# Side-chain swaps in an antibody Fv modelled against a RuvB C-terminal domain

The surface covered by the binder consisted mainly of two loops and their flanking helix and strand residues, a mixture of exposed backbone, hydrophobic side chains and arginines. It belonged to a Holliday junction DNA helicase RuvB C-terminal domain-containing protein from Hyphomicrobiales. The binder was an antibody Fv, made of heavy-chain (HC) and light-chain (LC) variable domains. All structures and judgements of binding here came from computed predictions, not measurements.

Target sequence: MDLIRLDRRYLLLIAETFLGGPVGIETIAAALSEPRDAIEDIVEPYLLQQGFIQRTARGRILTEKAWSHLGLAAPASTSIQKRTQLY

Starting Fv: VH: QVQLVQSGAEVKKPGSSVKVSCKASGYDFNSNDISWVRQAPGQGLEYLGIIILLNDAANYNEKFKGRVTITADKSTSTAYMELSSLRSEDTAVYYCARVPSIYSTDPDDDFVWGQGTMVTVSS VL: DVVMTQSPLSLPVTLGQPASISCRSSQSLSDDYYVADLYWFQQRPGQSPRRLIYKISERSSGVPDRFSGSGSGTDFTLKISRVEAEDVGVYYCMQEYDQFFTFGQGTKLEIK

Co-folded model of the target and the binder:
């Protein structure tokens, strides 16, 4: 699997299927059909460094930078806004 | 007043299923997540799973190997936990809890627990 | 899989004396970009659990200041500076990690 392509699939999964999160790593790995270790140890460090995702106790959440990068608008929701923090 | 009210006690035979309801009131049901926890008699607390009300994603404790299903009905503000293929060791009080927001610094944004539902599994 | 280990499991205390409960996680809570929360709960006899402490050391609303939490990494402590009769019950630490709650085994506090 091409890592650049997997990075984009990861971000789009959370954006479109999970409305930006929160969503757990086991759910993400299953949905991408990839081993948890590959997602957590290879894909996520780059996305964390670039500021596209946050790892939280409630799972992974997209940042506003990720939404802009994808060219998508974050869903308007009181719950999402309450749970999402931007730096 | 935030409140979670659970369905009544159940007596079940091994191999059957149980579905416990948890009706929420006094807050925006869709803005908070609900977790399920059980406690066997004389034992500690054990996590079953959580439902994220915003996107309907659920996560489960792998110990139960697909026997647990957590759902919600937003039109009635009610969460459900179903446990299948019951065993005698599933005898416990089952709690639902509204879980606080992870980023909150408000000490009043707290867990709110249901009263518990006793499920007894015996032949 | 995270395991939370409490010590002691039984804690008889003389009224008015301090009490201390230890909780150890099998996994460090200080990984880069990782956010974990550590809680302490009290369960009085016949009641649902009640949160005492969140984020290691922050008291919930209405929790007396004789309760304090501390720790880092894998080692955490709940202290009660002066035990009162109403403090009888079972105390649990809990770690929230990636949509998973892991409880310690519980510490039963009793007045001797």
């Amino acid at each position: 699997m091409d890592l650049i392509r997997l990075d984009r699939r990861y971000l789009l999964l959370i954006a479109e299927t999970f409305l930006g999160g929160p969503v757990g790593i086991e759910t993400i790995a299953a949905a991408l059909s990839e081993p948890r270790d590959a997602i957590e140890d290879i894909v996520e460090p780059y996305l964390l460094q670039q500021g596209f995702i946050q790892r939280t106790a409630r799972g992974r959440i997209l940042t506003e930078k990720a939404w802009s990068h994808l060219g998508l608008a974050a869903p308007a929701s009181t719950s999402i806004q309450k749970r999402t923090q931007l730096y | 007043q935030v409140q979670l009210v659970q369905s009544g006690a159940e007596v079940k035979k091994p191999g059957s299923s149980v579905k416990v309801s948890c009706k929420a009131s006094g807050y925006d049901f869709n803005s908070n997540d609900i977790s399920w926890v059980r406690q066997a008699p004389g034992q500690g607390l054990e996590y079953l799973g959580i439902i994220i009300l915003l996107n309907d994603a659920a996560n489960y404790n792998e110990k139960f190997k697909g026997r647990v299903t957590i759902t919600a009905d937003k039109s009635t503000s009610t969460a459900y936990m179903e446990l299948s293929s019951l065993r005698s060791e599933d005898t416990a009080v089952y709690y639902c809890a509204r879980v606080p927001s992870i980023y909150s610094t408000d000490p009043d944004d707290d867990f709110v627990w249901g009263q518990g539902t006793m499920v007894t599994v015996s032949s | 899989d995270v395991v939370m280990t409490q010590s002691p499991l039984s804690l008889p205390v003389t009224l008015g004396q301090p009490a201390s409960i230890s909780c150890r996680s099998s996994q460090s809570l200080s990984d880069d970009y990782y956010v974990a929360d550590l809680y302490w709960f009290q369960q009085r006899p016949g009641q649902s659990p009640r949160r005492l402490i969140y984020k290691i050391s922050e008291r919930s609303s209405g929790v007396p200041d004789r309760f304090s939490g501390s720790g880092s990494g894998t080692d955490f402590t709940l202290k009660i500076s002066r035990v009162e009769a109403e403090d009888v019950g079972v105390y649990y630490c809990m770690q929230e990690y990636d949509q998973f709650f892991t409880f310690g085994q519980g510490t039963k506090l009793e007045i001797k």

Residues were numbered sequentially along each chain, not by an antibody scheme, and those without HC or LC belonged to the target. Each variant was built on and compared with the template, the best design up to that point.

In the starting model, target R58 formed salt bridges with HC D33 and LC E96 and a hydrogen bond with the backbone of HC P100. CDR-H2 covered target F18, while CDR-L3 lay against target V23 to I25 and A57 to R60.

## LC Y33H and LC D98P

The variant combining LC Y33H with LC D98P ranked far worse than the template. LC Y33, in CDR-L1, had rested on target L48. LC D98, in CDR-L3, had formed a salt bridge with R60 and hydrogen bonds to the backbones of I25 and target A57. Proline offers neither a charge nor a backbone NH, a plausible cause, but the variant could not be placed reliably and neither swap was tested alone.

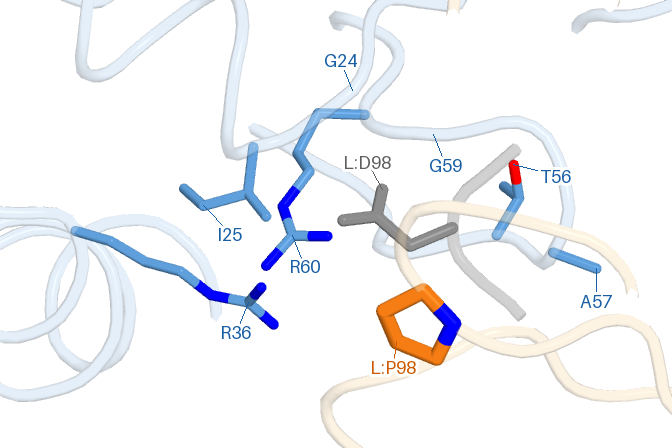
LC D98P overlaid on the template's pose near target I25, A57 and R60, with the old side chain gray, the new one orange and target residues blue. Throughout, dashed lines are the polar contacts of just the one model drawn; the text follows the consensus of the predictions, so the two can differ.

## HC I102Q and LC Q99V

Together, HC I102Q and LC Q99V were predicted to be strongly deleterious. HC I102, in CDR-H3, had packed against target T56 and R58, and the amide of LC Q99, in CDR-L3, had hydrogen-bonded to the backbones of G24 and R58. One swap made a hydrophobic contact polar, and the other set a branched hydrocarbon beside polar backbone. No dependable complex emerged, and their shares of the loss remained unknown.

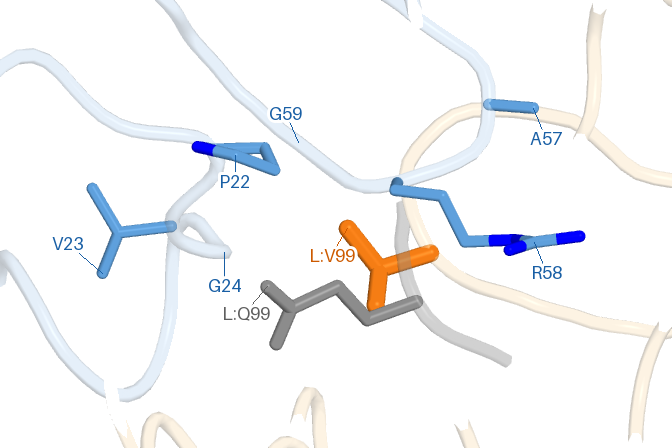
LC Q99V beside target V23, G24, A57 and R58.

## HC D33Q

With HC D33Q, the modelled interface deteriorated sharply. The CDR-H1 aspartate had paired with target R58, whereas the glutamine variant had no trustworthy binding geometry. Glutamine can form hydrogen bonds but is longer and uncharged, which suggested that the arginine needed a short, acidic partner here.

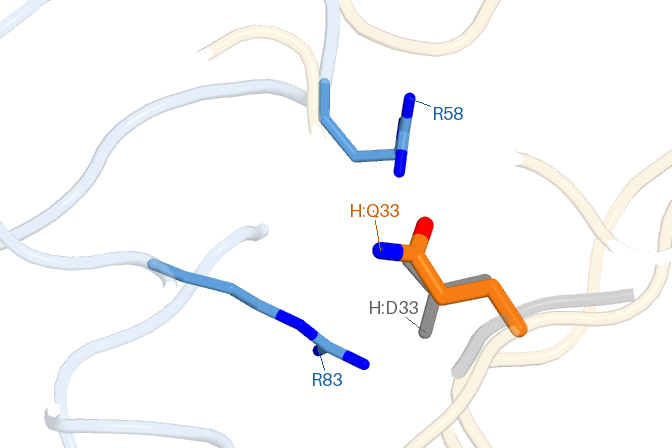
HC D33Q superimposed on the template's pose, with target R58 and R83.

## LC Q99L

LC Q99L ranked worse. Leucine kept the main-chain hydrogen bond with target A57 and still touched R58, but lost glutamine's side-chain hydrogen bonds and its packing against V23 and G24. Elsewhere, HC I52 lost contact with R58, and HC Y103 with R83. A branched hydrophobic group probably fitted poorly against the exposed backbone of the two target loops.

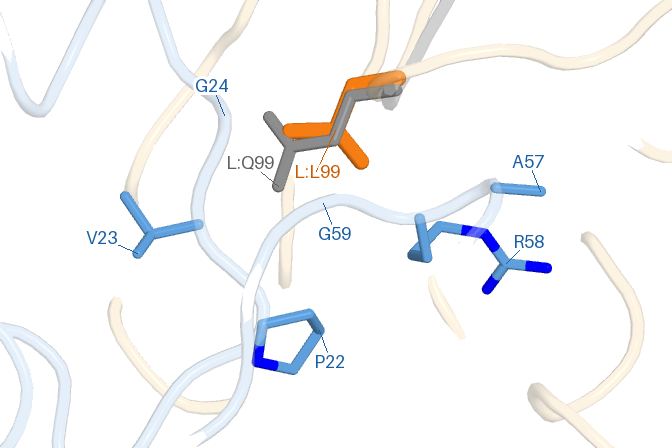
LC Q99L with target P22 to G24 and A57 to G59.

## HC Y103S and LC E96D

A large drop in rank followed HC Y103S with LC E96D. In the template, HC Y103 of CDR-H3 lay against target I61 and R83, and LC E96 of CDR-L3 formed a salt bridge with R58. The variant's placement was uncertain. Serine removed the aromatic surface, and aspartate kept the charge but shortened its reach, so either could have been responsible.

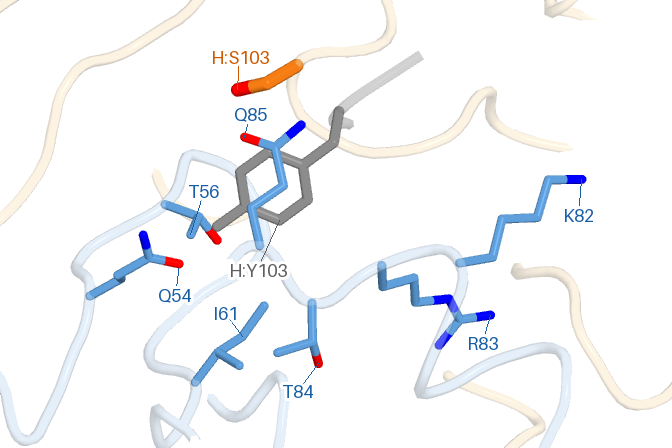
HC Y103S laid onto the template's pose, near target I61, K82 and R83.

## HC I50Y and LC E96Y

The paired swaps HC I50Y and LC E96Y ranked far worse. HC I50, in CDR-H2, had only grazed target R58, while LC E96 had balanced its charge. The tyrosines removed an acid and may have crowded the arginine, although there was no reliable model in which to check this.

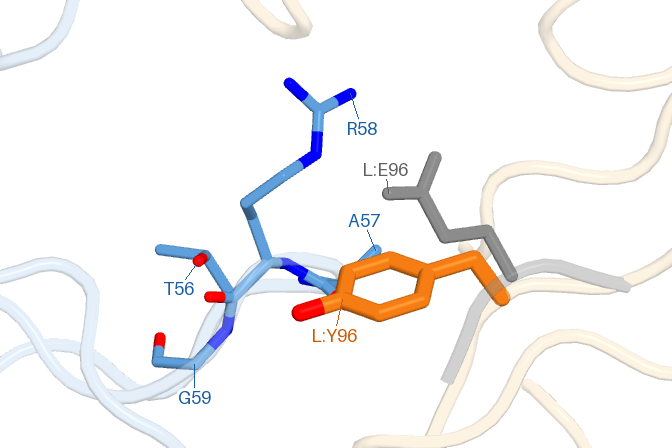
LC E96Y overlaid on the template's pose, with target T56 to G59.

## HC L54A

HC L54A was predicted to be neutral and was not carried forward. The CDR-H2 leucine had leaned on target I80, whereas alanine only brushed L19. HC Y103 gained a contact with Y87, and LC Q99 lost its packing against V23. The contact with I80 therefore seemed dispensable, or easily offset.

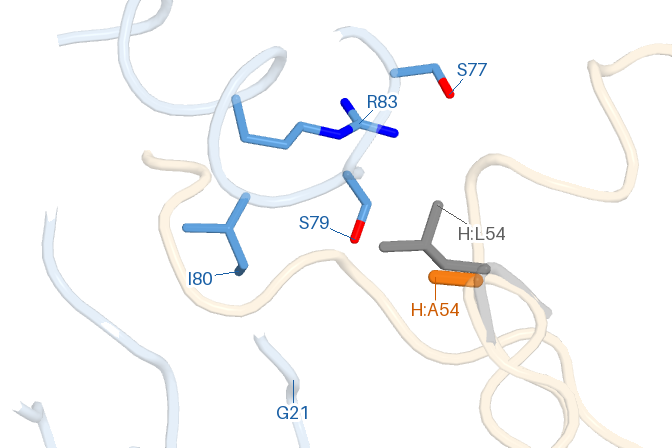
HC L54A with target G21, S77, I80 and R83.

## HC I50W

The modelled interface deteriorated greatly with HC I50W. Isoleucine had made only marginal contact with target R58, yet the tryptophan variant could not be positioned with confidence. The likely reason was a shortage of room for a large ring near the arginine. A residue that contributes little direct contact can still be tightly limited in size.

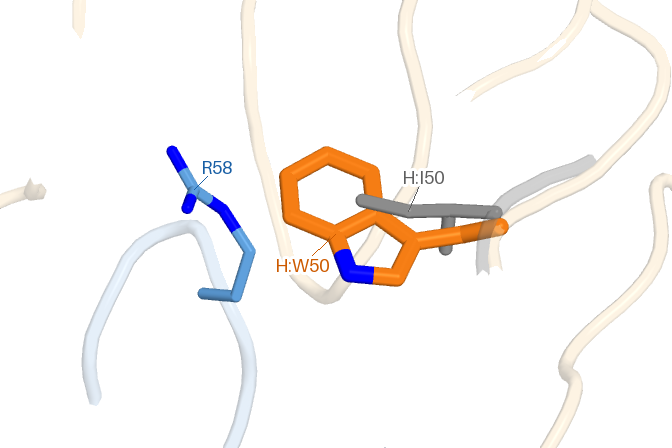
HC I50W superimposed on the template's pose beside target R58.

## LC Y97F

LC Y97F, in CDR-L3, was predicted to be deleterious. Tyrosine had lightly touched target R36, E40 and A57, and phenylalanine reached only the last of these. HC Y103 also lost its packing against R83. Because the swap removed just a hydroxyl, that group probably suited the charged helix surface despite the faint contact.

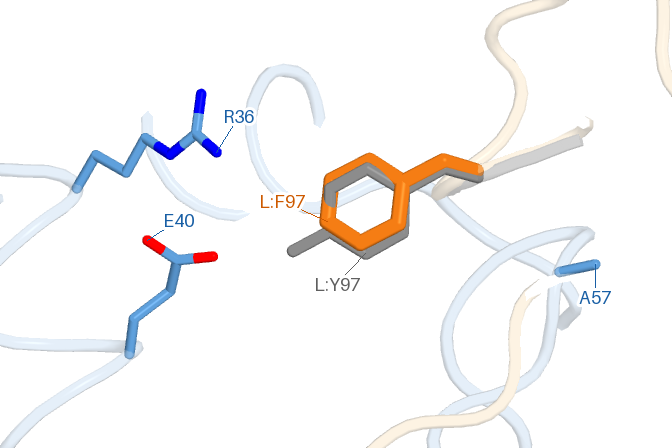
LC Y97F with target R36, E40 and A57.

## LC E96N

On its own, LC E96N ranked far worse. Glutamate had packed against target A57 and formed an ion pair with R58, and the shorter, neutral asparagine gave no credible arrangement of the complex. This fitted the variants containing aspartate or tyrosine here, and suggested a need for negative charge with sufficient reach.

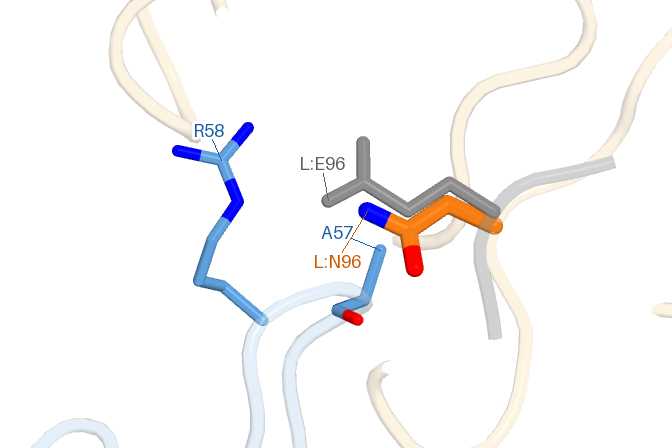
LC E96N laid onto the template's pose, with target A57 and R58.

## HC A57K

HC A57K was predicted to be highly deleterious. This CDR-H2 alanine had sat against the ring of target F18. The lysine's contacts could not be assigned reliably, but a long, charged side chain was presumably a poor replacement for a methyl group in a close hydrophobic contact.

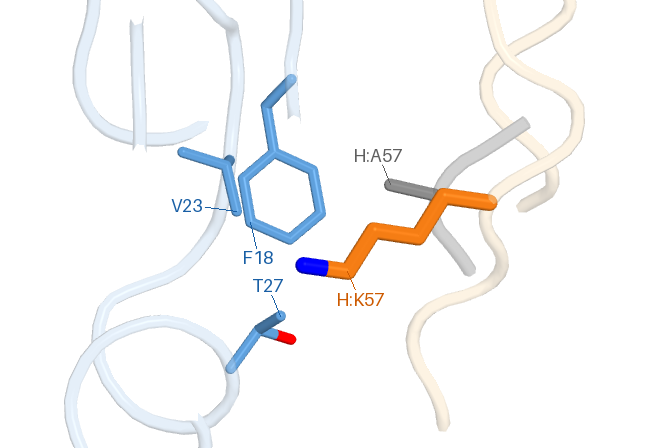
HC A57K overlaid on the template's pose, near target F18, V23 and T27.

## LC Y33S and LC Q99G

With LC Y33S and LC Q99G, the modelled interface improved, and this variant became the template. Serine gave up the tyrosine's packing against target L48 and just reached R55. Glycine lost all of glutamine's side-chain contacts but retained the main-chain hydrogen bond with target A57. LC D98 also stopped packing against I25.

These losses did not explain the gain. Glycine may have let CDR-L3 settle against the target with less strain, which would fit the poorer results of the leucine and valine variants, but neither swap could be credited separately.

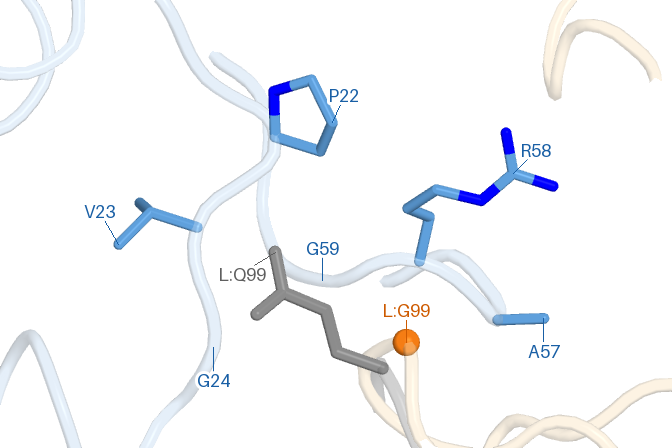
LC Q99G beside target V23, G24, A57 and R58.

## HC S31V

HC S31V ranked worse than the new template. The CDR-H1 serine had made no persistent target contact, and valine made only glancing ones with S77 and Q81. HC V99 gained packing against R58, but HC I52 lost it, and HC Y103 lost both its hydrogen bond and its packing with R83. The added hydrophobic group appeared to gain little while disturbing contacts elsewhere.

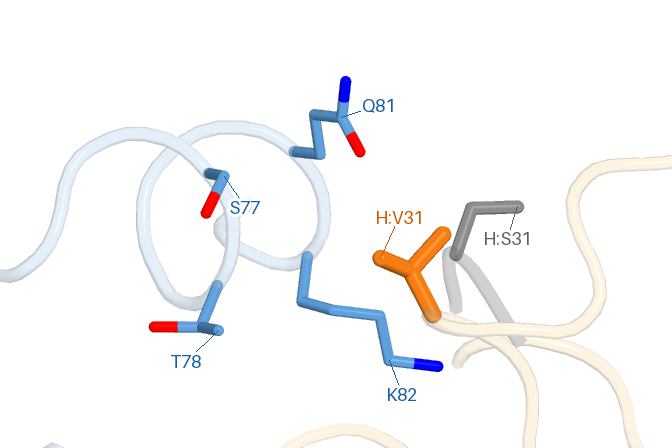
HC S31V with target S77, T78, Q81 and K82.

## HC D33W and HC Y103V

Combining HC D33W with HC Y103V made the modelled interface deteriorate severely. HC D33 had supplied a salt bridge to target R58, and HC Y103 had lain against I61, K82, R83 and L86 while hydrogen-bonding to R83. No convincing complex was obtained. Given the result of HC D33Q, losing the acid might have sufficed, so the cost of the valine stayed unresolved.

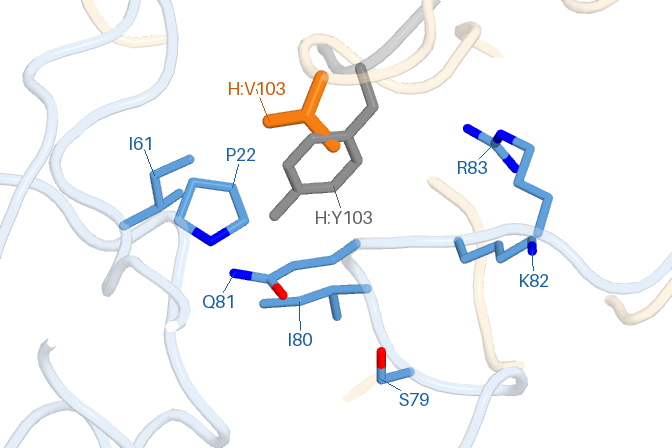
HC Y103V with target P22, I61, K82 and R83.

## HC F111M

HC F111M was predicted to be beneficial and was carried forward. Neither residue at this CDR-H3 position contacted the target consistently, but other parts of the loop changed partners. HC I102 exchanged target T56 for I61. HC Y103 gained packing against G21 and a hydrogen bond to its backbone, while losing the K82 contact and the hydrogen bond to R83. The more flexible methionine may have acted indirectly, by altering how the loop was supported.

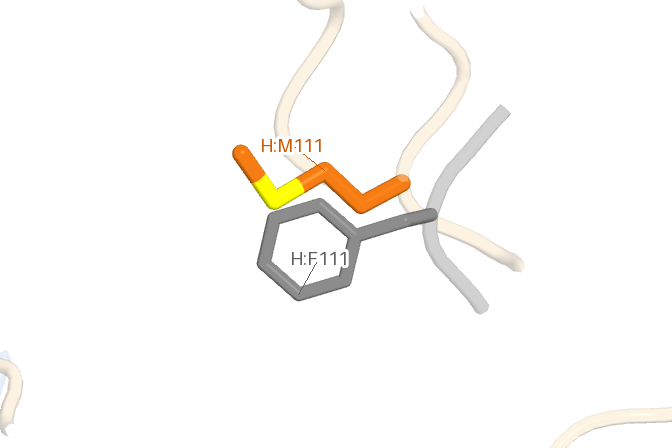
HC F111M, with no target residue near enough to be drawn.

## HC I50Q

The HC I50Q variant ranked worse. Glutamine lost isoleucine's slight contact with target R58, the salt bridge from HC D33 to R58 disappeared, and HC I52 no longer packed against P22 or R58. New contacts of HC L54 with L19 and HC V99 with R58 did not compensate. Taken with the aromatic swaps, this suggested that a medium-sized hydrophobic residue helped to shape the site around the arginine.

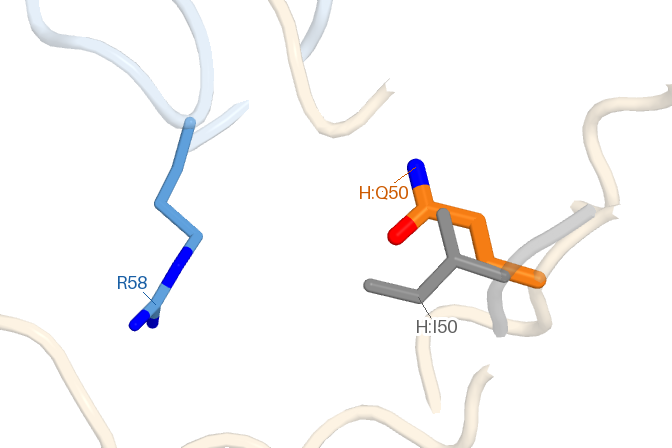
HC I50Q and target R58.

## LC F100K

LC F100K ranked better and joined the template. The CDR-L3 phenylalanine had made no lasting target contact, whereas lysine came just within reach of target E26. Attraction between the opposite charges was a reasonable explanation, although the contact was slight and no salt bridge was modelled.

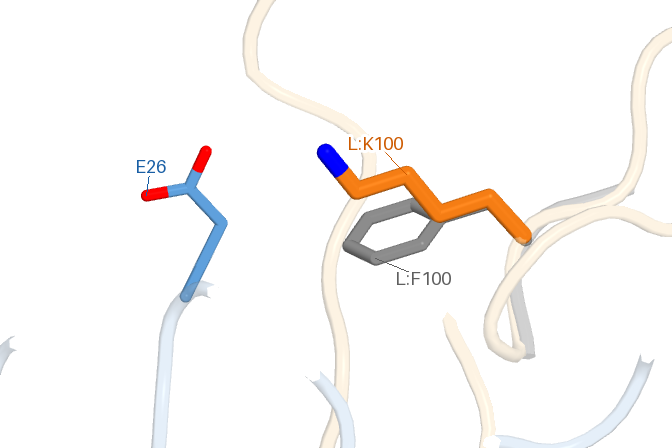
LC F100K and target E26.

## LC Y39W

LC Y39W left the ranking essentially unchanged and was not retained. Both rings at this CDR-L1 position only skimmed target R58, and LC D37 lost its packing against target A57. The position seemed to accommodate a larger aromatic group without gaining from it.

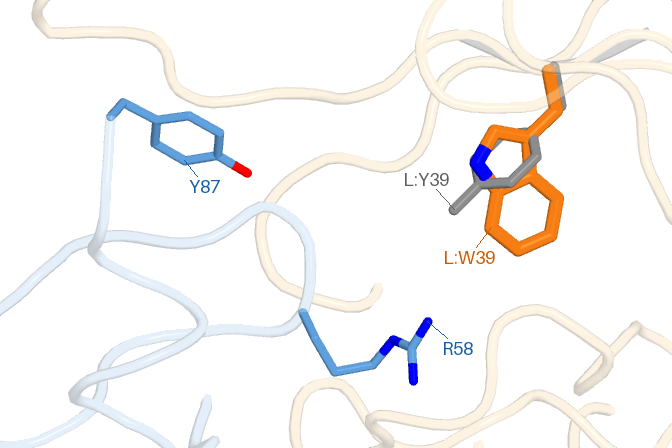
LC Y39W with target R58 and Y87.

## The design with HC F111M, LC Y33S, LC Q99G and LC F100K

The best design carried these four swaps, ranked far better than the start and had a confidently predicted interface.

Final Fv: VH: QVQLVQSGAEVKKPGSSVKVSCKASGYDFNSNDISWVRQAPGQGLEYLGIIILLNDAANYNEKFKGRVTITADKSTSTAYMELSSLRSEDTAVYYCARVPSIYSTDPDDDMVWGQGTMVTVSS VL: DVVMTQSPLSLPVTLGQPASISCRSSQSLSDDSYVADLYWFQQRPGQSPRRLIYKISERSSGVPDRFSGSGSGTDFTLKISRVEAEDVGVYYCMQEYDGKFTFGQGTKLEIK

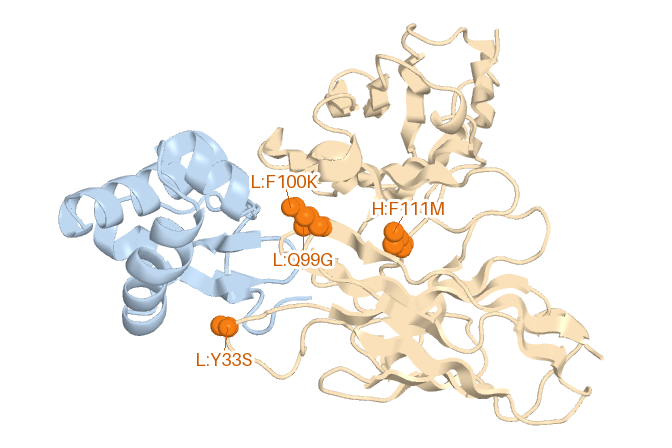
The whole final complex, with the target pale blue, the binder pale orange and side chains that differ from the start as orange spheres.

## What the predictions favored

Above all, the predictions favored a fitted, acidic site for target R58. Aspartate at HC 33 and glutamate at LC 96 supplied the salt bridges, and every variant that altered either ranked far worse. HC I52, HC I102 and the backbone of HC P100 completed the site, with isoleucine preferred beside it at HC 50.

Around this centre, the favored design placed a small residue, HC A57, against target F18, and hydrogen-bonded to exposed target backbone through HC N55, HC Y103, LC D98 and LC G99. LC D98 also paired with target R60, although its contribution and that of HC Y103 were never isolated. Tyrosine was preferred at LC 97, methionine at HC 111 and lysine at LC 100, near target E26. Serine at LC 33 and glycine at LC 99 were favored as a pair, while HC 54 and LC 39 each tolerated the one swap tried.

The predictions argued against replacing either acid beside R58, putting a large aromatic or a polar residue at HC 50, directing a long, charged side chain at F18, or placing a branched hydrophobic one at LC 99 or HC 31.